# An antibody Fv against a PadR family regulator

The binder covers a helical face and a neighbouring β-hairpin on a PadR family transcriptional regulator from Paludibaculum. The helices offer aromatic and acidic side chains, while the hairpin is rich in basic ones. All structures and binding effects described here come from computation, not measurement.

Target sequence: MPPQNSAQTALDLLILTLLDRRGPLHGYAIANFIEDLSDEALKVEEGSLYPALHRMEEKGWVAAEWTITGSKRRARQYSITHGGQSQLSAETQRWAGFSLGVARVLQQA

Starting design: VH: QVQLKESGPDLVQPSQTLSLTCTVSGFSHIIYNDHWVRQPPGKGLEWVGTLDYDGDTDYNSALKSRLSISRDTSKNQVFLKLSSLETEDTAMYYCTRDEFDEDTEATRTYWGQGTSVTVSS VL: DIQMTQTTSSLSASLGDRVTFSCRASQDVTYFINWYQQKPDGTVKLLIFYSSQLQSGVPSRFSGSGSGTDYSLTIANLEQEDFATYFCQQDKKIPLTFGSGTKLEIK

Modelled complex:
């Protein structure tokens, strides 16, 4: 199994949080919300976003369905699943532990 | 890299049918939709209609009874026909193409240079 | 139908300035906003799609932002070629609709 890194876990956490709190979103809306809410401190590239969404769909954490836009483009709309909500709880706790650990090292080093 | 060029008559008379051709070059395999947009003199942009990748059309309701949009995929051309012309159909006419990747939702949109059409007796 | 409102019909600015164009939709368009540049000769090109994404080949001095019903286009470090008319357009639903445009003029 490939090791999971903290950058991948952070993106998963942000995606699941948005879908849990705002309901179903298409991919560019997820990217825009992350940028807007972080006051542009975080930029989400499509090369990171869509692989994460596809992996999370494979794991059953999000579900996707096709929708049609005004210009007739088919776009995938993503929603959080029950499995995704469980994962969100786990990732939130893991992130809190990681952040505390980093803070302790910076304080005590 | 993708280029669109509109062609057709620049002066037509009321009651005639306008026929415009949009020729597209330099495209890839990406899924695409084609649109026509017009701009009357001194006014804003108005959507005329859309021909999607699957061949389905959506038309501006004000024009729908007089409008036909079609394509020849072998020549990569898109056509506009607007019948029963009125002087109010005088405008710059643009074709546009959206190319997109459904998996990443990446999109690229290209506009032709526009062609001026005057409807006058 | 979704109405797109650009209340400012013209702006004046100098080379090197930063300007912001505003656009309001009559209902939530959930980032389905495009921004176009129209030069005086009538040529039109897409600058920004999905509120904030630059079309390939567009200089990074262009940026877009907004959410819900309120969206903005910003140009930093204005150059001579940037003096043009700017339109927003919603792509959420048919009929596709455009703002009336804001003309950027040299001060």
């Amino acid at each position: 199994m490939p090791p999971q890194n903290s950058a991948q876990t952070a993106l998963d956490l942000l995606i699941l949080t948005l879908l849990d709190r705002r309901g179903p979103l298409h991919g560019y809306a997820i990217a825009n919300f992350i940028e807007d809410l972080s006051d542009e401190a975080l930029k989400v590239e499509e090369g990171s976003l869509y692989p994460a969404l596809h992996r999370m769909e494979e794991k059953g954490w999000v579900a996707a369905e096709w929708t049609i836009t005004g210009s007739k483009r088919r776009a995938r709309q993503y929603s959080i699943t029950h499995g995704g909500q469980s994962q969100l709880s786990a990732e939130t706790q893991r992130w809190a532990g990681f952040s505390l650990g980093v803070a302790r090292v910076l304080q005590q080093a | 890299q993708v280029q669109l060029k509109e062609s057709g008559p620049d002066l037509v008379q009321p009651s005639q049918t306008l026929s415009l051709t949009c020729t597209v070059s330099g495209f890839s395999h990406i899924i695409y939709n084609d649109h026509w947009v017009r701009q009357p003199p001194g006014k804003g942009l108005e959507w005329v209609g859309t021909l999607d990748y699957d061949g389905d059309t959506d038309y501006n309701s004000a024009l729908k009874s007089r409008l036909s949009i079609s394509r020849d995929t072998s020549k990569n051309q898109v056509f506009l026909k607007l019948s029963s012309l009125e002087t109010e159909d005088t405008a710059m006419y643009y074709c546009t193409r959206d190319e997109f990747d459904e998996d990443t939702e990446a999109t690229r949109t290209y506009w032709g240079q526009g062609t001026s059409v005057t409807v006058s007796s | 139908d979704i109405q797109m409102t650009q209340t400012t019909s013209s702006l004046s600015a100098s080379l090197g300035d930063r300007v912001t164009f505003s656009c309001r939709a009559s209902q939530d368009v959930t980032y389905f906003i495009n921004w176009y540049q129209q030069k005086p000769d009538g040529t039109v090109k897409l600058l920004i799609f999905y509120s904030s994404q630059l079309q390939s080949g567009v200089p990074s001095r262009f940026s877009g932002s907004g959410s819900g019903t309120d969206y903005s286009l910003t140009i930093a470090n204005l150059e001579q070629e940037d003096f043009a008319t700017y339109f927003c357009q919603q792509d959420k639903k048919i009929p596709l609709t455009f703002g009336s445009g804001t003309k950027l003029e040299i001060k």

Binder residues are marked HC (heavy chain) or LC (light chain), and unmarked residues belong to the target. Numbering is sequential along each chain. Initially, the light chain lies against the helix bearing Y28, N32 and F33 and grips the hairpin tip at G70 and S71, while the heavy chain meets K72, R74 and Y50. Each round edits the working design, the best obtained so far.

## The light chain on the helical face

When HC E102Y + LC Y50K is introduced in round 1, predicted binding declines sharply. HC E102 forms a salt bridge with R74, and LC Y50 rests against Y28. The edits remove both an acid and an aromatic partner, but the variant has no reliable placement from which to judge either loss.

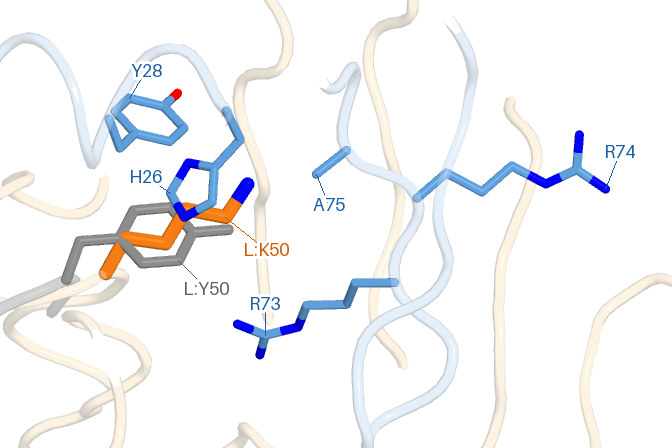
LC Y50K near target H26, Y28 and R73, with the old side chain gray, the new one orange and the target's residues blue. Each close-up shows one of several predicted models, with close polar atoms joined by dashes; only those that persist from model to model count as bonds in the text.

In round 2, the binder with LC F32S + LC Q53R is a stronger predicted hit than the starting design. LC R53 keeps the contact with Y28 and adds a salt bridge to E35 and hydrogen bonds to N32 and the V44 backbone. Arginine's reach and charge plausibly outweigh the packing on H26 and T69 lost with LC F32. Both edits enter the working design.

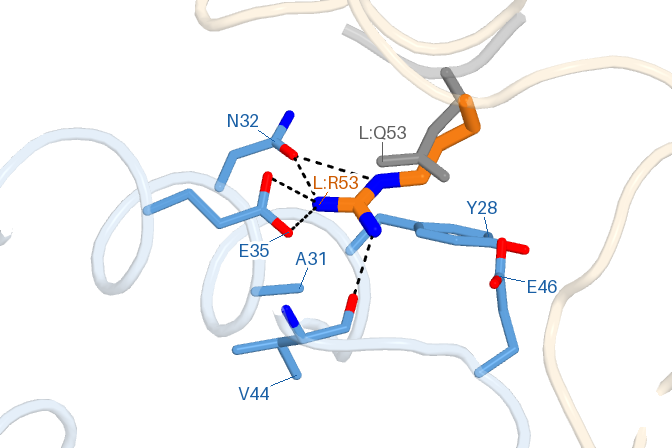
LC Q53R among target Y28, N32, E35 and V44.

Computationally, the round 3 binder carrying HC F100H + LC Y31R + LC F49I + LC R53I binds very unfavorably compared with the working design. Isoleucine cannot reproduce the polar bonds of LC R53, and the rings against Y28 (LC F49), F33 (LC Y31) and R74 (HC F100) all change. Without a dependable model of the complex, the cause stays open.

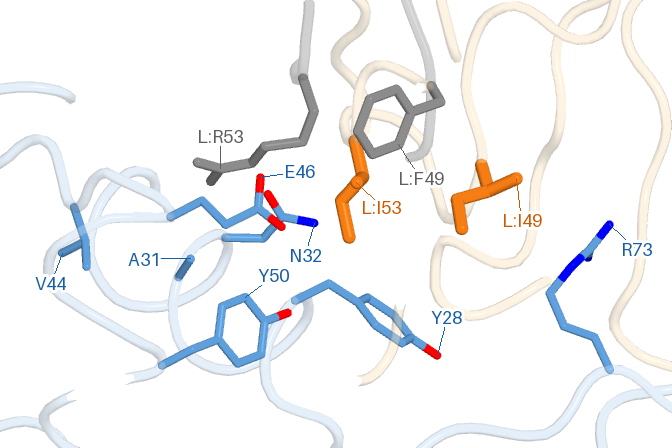
LC R53I + LC F49I with target Y28, N32 and V44.

For HC D52N + LC Y31N, in round 4, the direction of predicted binding is steeply downward. HC D52 only grazes K72, whereas LC Y31 lies across N32, F33 and D36 and hydrogen-bonds to D36. Losing the tyrosine seems the likelier cause, although the new complex is too uncertain to interpret.

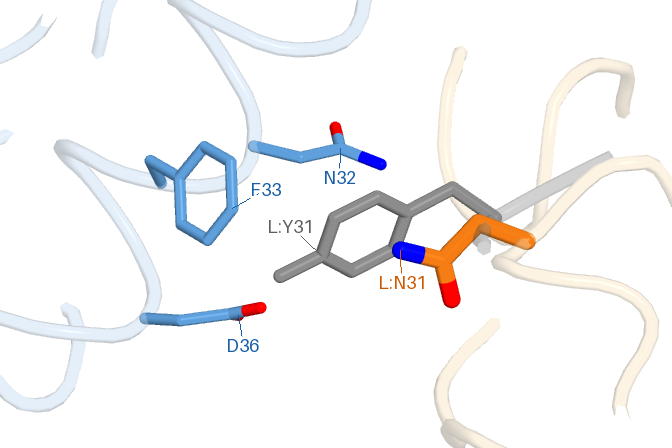
LC Y31N beside target N32, F33 and D36.

When round 5 introduces HC I31P + LC Y31R, modelled binding falls steeply. Arginine might in principle pair with D36, but no credible bound arrangement emerges. HC I31 has little contact with R74 to lose, though proline could distort its loop, so either edit may contribute.

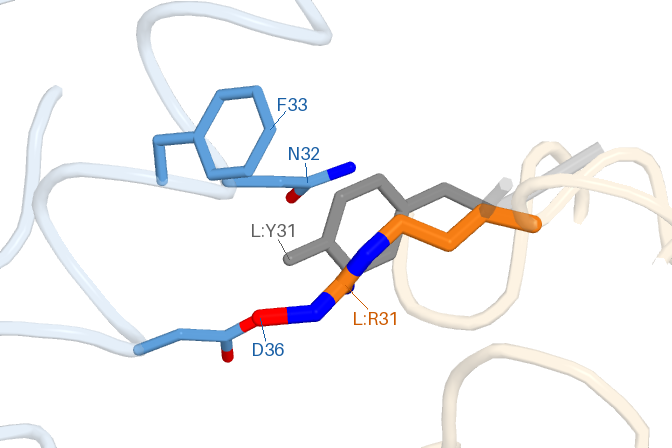
LC Y31R beside target N32, F33 and D36.

## The acidic patch and the hairpin

The round 6 binder, with HC Y53F + LC S52R, is a stronger predicted hit than the working design. Where LC S52 only hydrogen-bonds to N32, arginine lies along the helix and forms salt bridges with E35, D36 and E40, an apparently good match for this acidic cluster. HC F53 also settles against R74, which the tyrosine scarcely reaches. Both edits are carried forward.

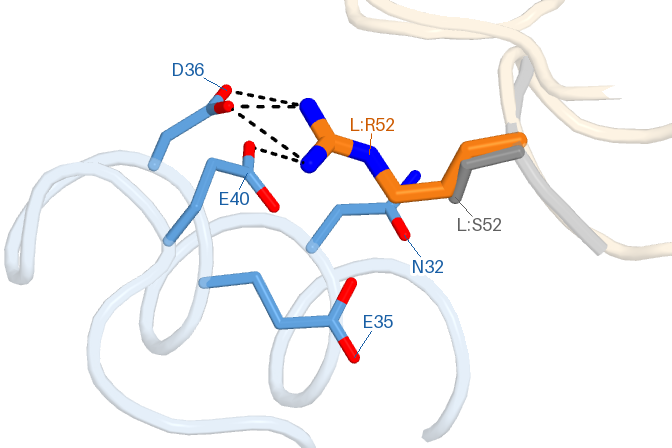
LC S52R with target N32, E35, D36 and E40.

In the round 7 calculation, the binder carrying HC F100I + HC A106Y + LC Y31N + LC I94E compares very unfavorably with the working design. HC I100 still meets W66, HC Y106 gains packing on E46 and Y50, and LC E94 pairs with K72. However, LC N31 hardly reaches the helix, and the backbone hydrogen bond from LC 94 to G70 disappears. The added contacts seemingly cannot offset these losses.

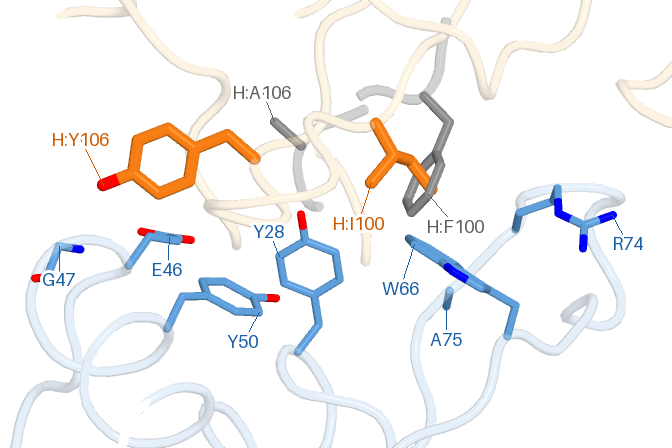
HC F100I + HC A106Y among target E46, Y50, W66 and R74.

For HC N33A + LC Y31F + LC R52K + LC L96F, in round 8, predicted binding shows no clear movement. LC F31 preserves the packing on N32, F33 and D36, suggesting that the ring matters more than the hydroxyl. LC K52 retains salt bridges to E35 and E40. New packing by LC F96 on the hairpin tip may balance the lost hydrogen bond from HC N33 to the K72 backbone. The working design is unchanged.

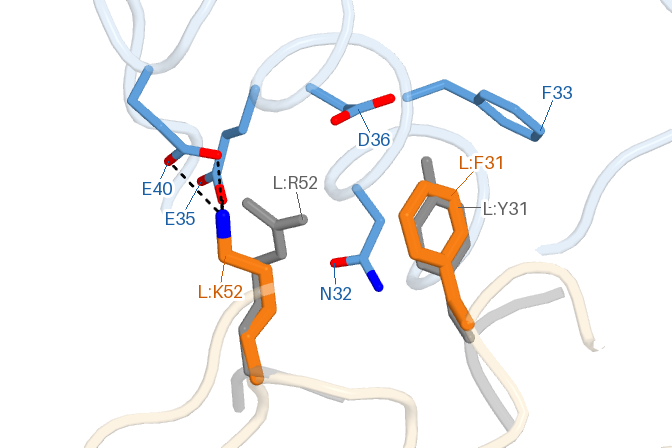
LC R52K + LC Y31F with target N32, F33, E35, D36 and E40.

When LC Y31Q + LC R53L is introduced in round 9, computed binding drops sharply. Neither new side chain holds a lasting contact, and the binder shifts, gaining hydrogen bonds from LC D91 to T69 and G70 while losing that from LC Y50 to N32. The replaced pair probably helps to position the light chain on the helix.

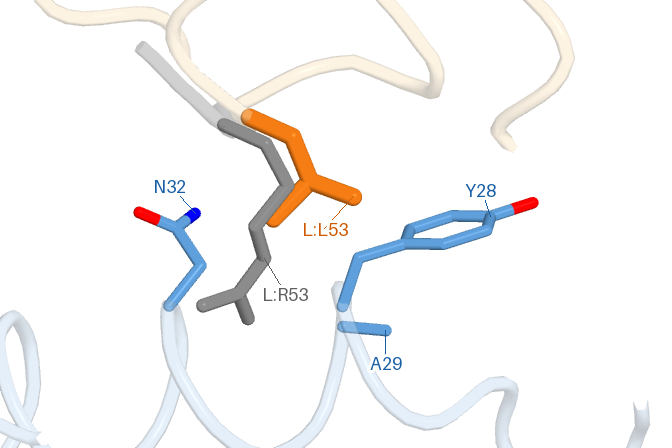
LC R53L near target Y28, A29 and N32, with the old binder laid onto the new pose.

## CDR-H3 and the contacts around D36

In round 10, the binder with HC E105R + LC R52Y is a much weaker predicted hit. HC E105 lies against Y50, R76 and Y78, so arginine there may be repelled by R76, while tyrosine at LC 52 cannot form salt bridges with the acidic patch. Both explanations are tentative, since the variant cannot be placed with confidence.

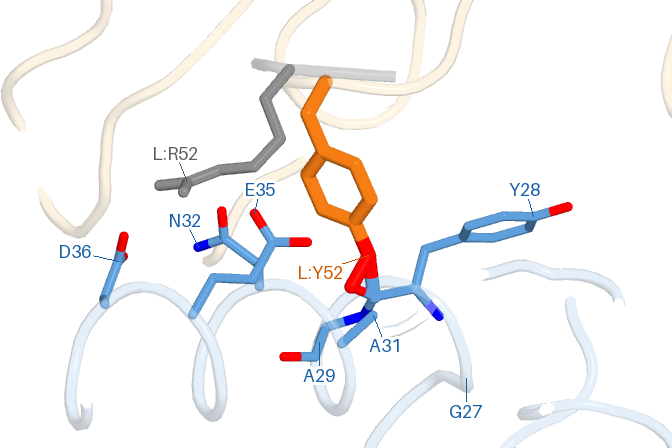
LC R52Y near target N32, E35 and D36.

Computationally, the round 11 binder carrying HC E102A + LC Y31K binds unfavorably compared with the working design. HC A102 still touches W66. LC K31 forms a salt bridge with D36 but gives up the tyrosine's packing, which suggests that complementary charge is no substitute for a ring here.

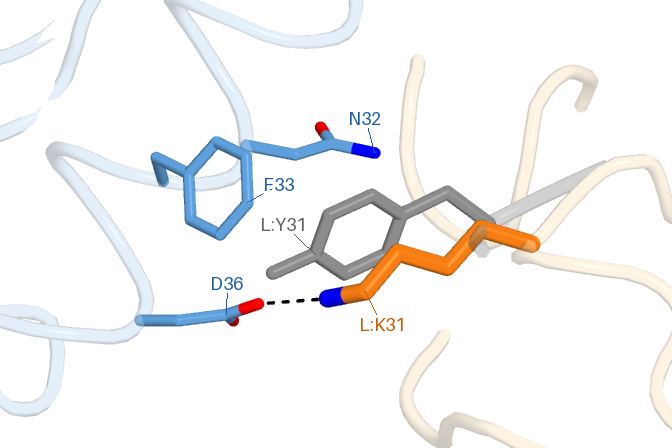
LC Y31K beside target N32, F33 and D36.

For HC A106V + LC R52H, in round 12, predicted binding stays about level, and neither edit is kept. HC 106 remains at the edge of Y28. LC H52 loses the salt bridges but contacts N32 and hydrogen-bonds to D36, while HC E105 and HC T107 gain backbone hydrogen bonds to Y28. A hydrogen-bond donor may therefore suffice at LC 52, at least alongside gains elsewhere.

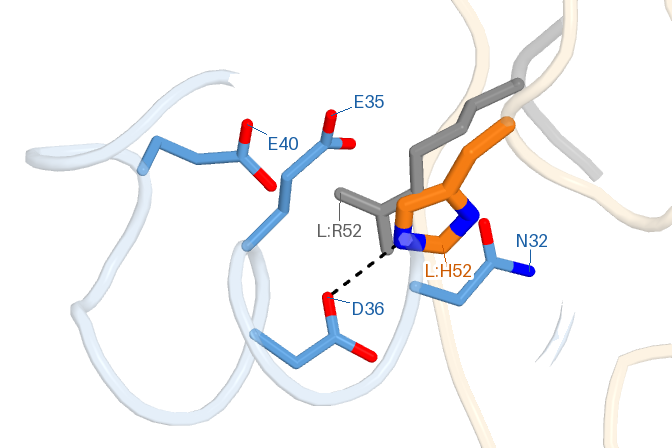
LC R52H with target N32, E35, D36 and E40.

When round 13 brings in HC E102W + LC Y31H, predicted binding declines. HC W102 keeps the W66 contact and adds R76, but LC H31 only brushes N32 and D36. The smaller, more polar imidazole appears unable to cover the helix as a six-membered ring does.

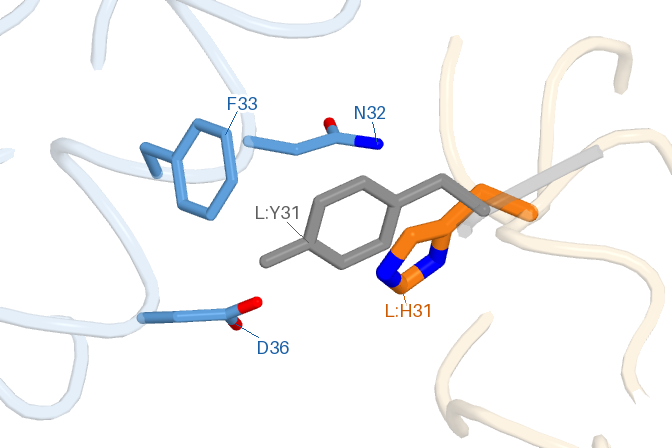
LC Y31H beside target N32, F33 and D36.

The round 14 binder, with HC F53W + HC E105F + LC N34E + LC R52L, is a far weaker predicted hit. LC L52 retains only the N32 contact, and HC W53 leaves R74. HC F105 sits against Y50, W66 and R76 but lacks the glutamate's hydrogen bond to Y78. A new salt bridge from LC E34 to R73 apparently cannot compensate.

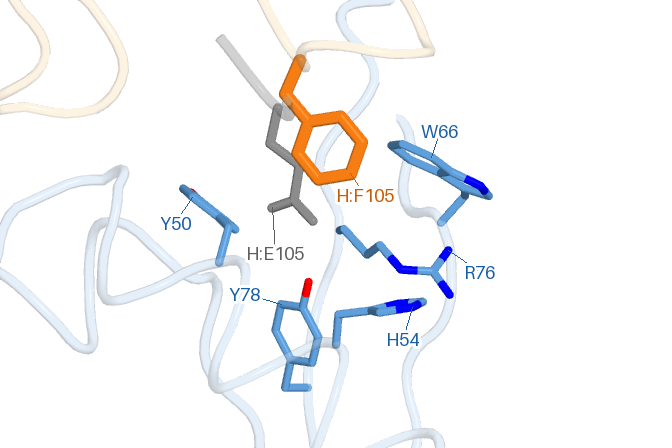
HC E105F among target Y50, W66, R76 and Y78.

## The CDR3 loops between hairpin and helices

For HC D98Q + LC Y31L, in round 15, the direction of computed binding is downward. HC Q98 stays against R73 without the aspartate's salt bridge, and LC L31 reaches N32 but neither F33 nor D36. Hydrophobicity alone seems insufficient at LC 31, although the lost charge pair could also explain the decline.

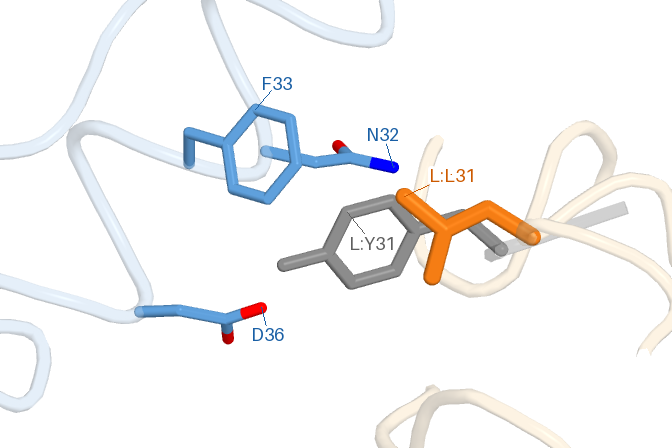
LC Y31L beside target N32, F33 and D36.

When LC Y31N + LC R52K + LC D91I + LC L96H is introduced in round 16, predicted binding weakens greatly. LC K52 maintains the salt bridges to the acidic patch, and LC 96 remains marginal. The likelier causes are LC N31, which again loses the packing on the helix, and LC I91, which cannot pair with R73 as aspartate does.

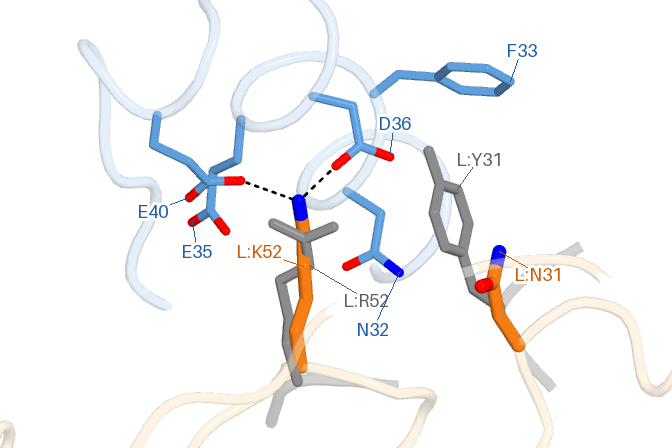
LC R52K + LC Y31N with target N32, F33, E35, D36 and E40.

In round 17, the binder with HC D103E + HC E105D + LC S32G + LC I94L is a stronger predicted hit than the working design. The shorter HC D105 leaves R76 and Y78, hydrogen-bonds to H26, Y50 and the G27 backbone, and fits against Y28 and A75. LC L94 keeps the backbone bond to G70 and adds packing on K72. HC E103 remains peripheral and LC G32 makes no stable contact, so the aspartate's network is a plausible, though not isolated, source of the gain. All four edits are kept.

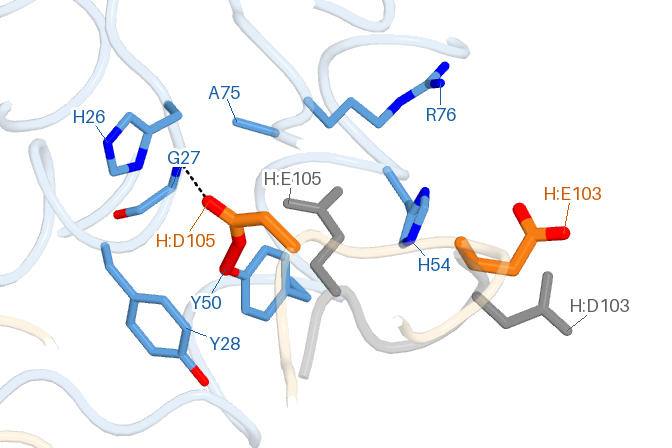
HC E105D + HC D103E among target H26, G27, Y28, Y50 and H54.

## The interface as a whole

The round 17 design is the best overall and is predicted to bind far better than the start, with a confidently modelled interface. Its net edits are HC Y53F + HC D103E + HC E105D + LC F32G + LC S52R + LC Q53R + LC I94L.

Final design: VH: QVQLKESGPDLVQPSQTLSLTCTVSGFSHIIYNDHWVRQPPGKGLEWVGTLDFDGDTDYNSALKSRLSISRDTSKNQVFLKLSSLETEDTAMYYCTRDEFDEETDATRTYWGQGTSVTVSS VL: DIQMTQTTSSLSASLGDRVTFSCRASQDVTYGINWYQQKPDGTVKLLIFYSRRLQSGVPSRFSGSGSGTDYSLTIANLEQEDFATYFCQQDKKLPLTFGSGTKLEIK

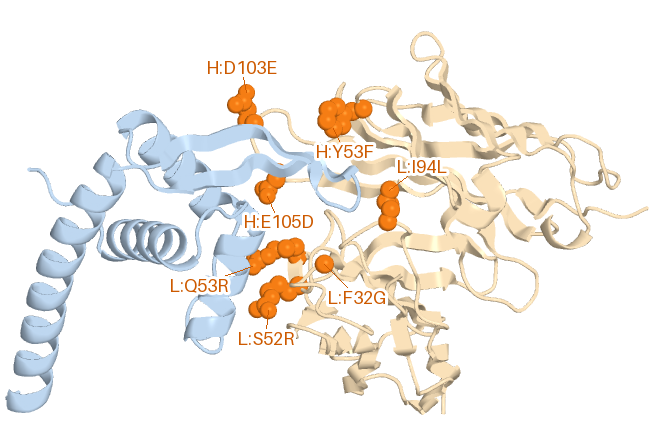
The final complex, with the target pale blue, the binder pale orange and the side chains that differ from the start as orange spheres.

Because every round combines edits, preferences at single positions are inferences. On the helical face, the predictions favor tyrosine or phenylalanine at LC 31 to cover N32, F33 and D36, and aromatic rings at LC 49 and LC 50 against Y28. They favor arginine at LC 53, reaching E35, and at LC 52, facing E35, D36 and E40, where lysine or histidine also appears tolerable.

Around the hairpin, the favored charge reverses, with aspartates at HC 58 and LC 91 pairing with K72 and R73. Phenylalanines at HC 53 and HC 100 lie against R74, leucine at LC 94 holds the tip, and aspartate at HC 105 links H26, G27 and Y50. The predictions disfavor designs that lose the six-membered ring at LC 31, put hydrophobic residues at LC 52 or LC 53, place a bulky or basic residue at HC 105, or remove the acids facing R73, even when new contacts form elsewhere.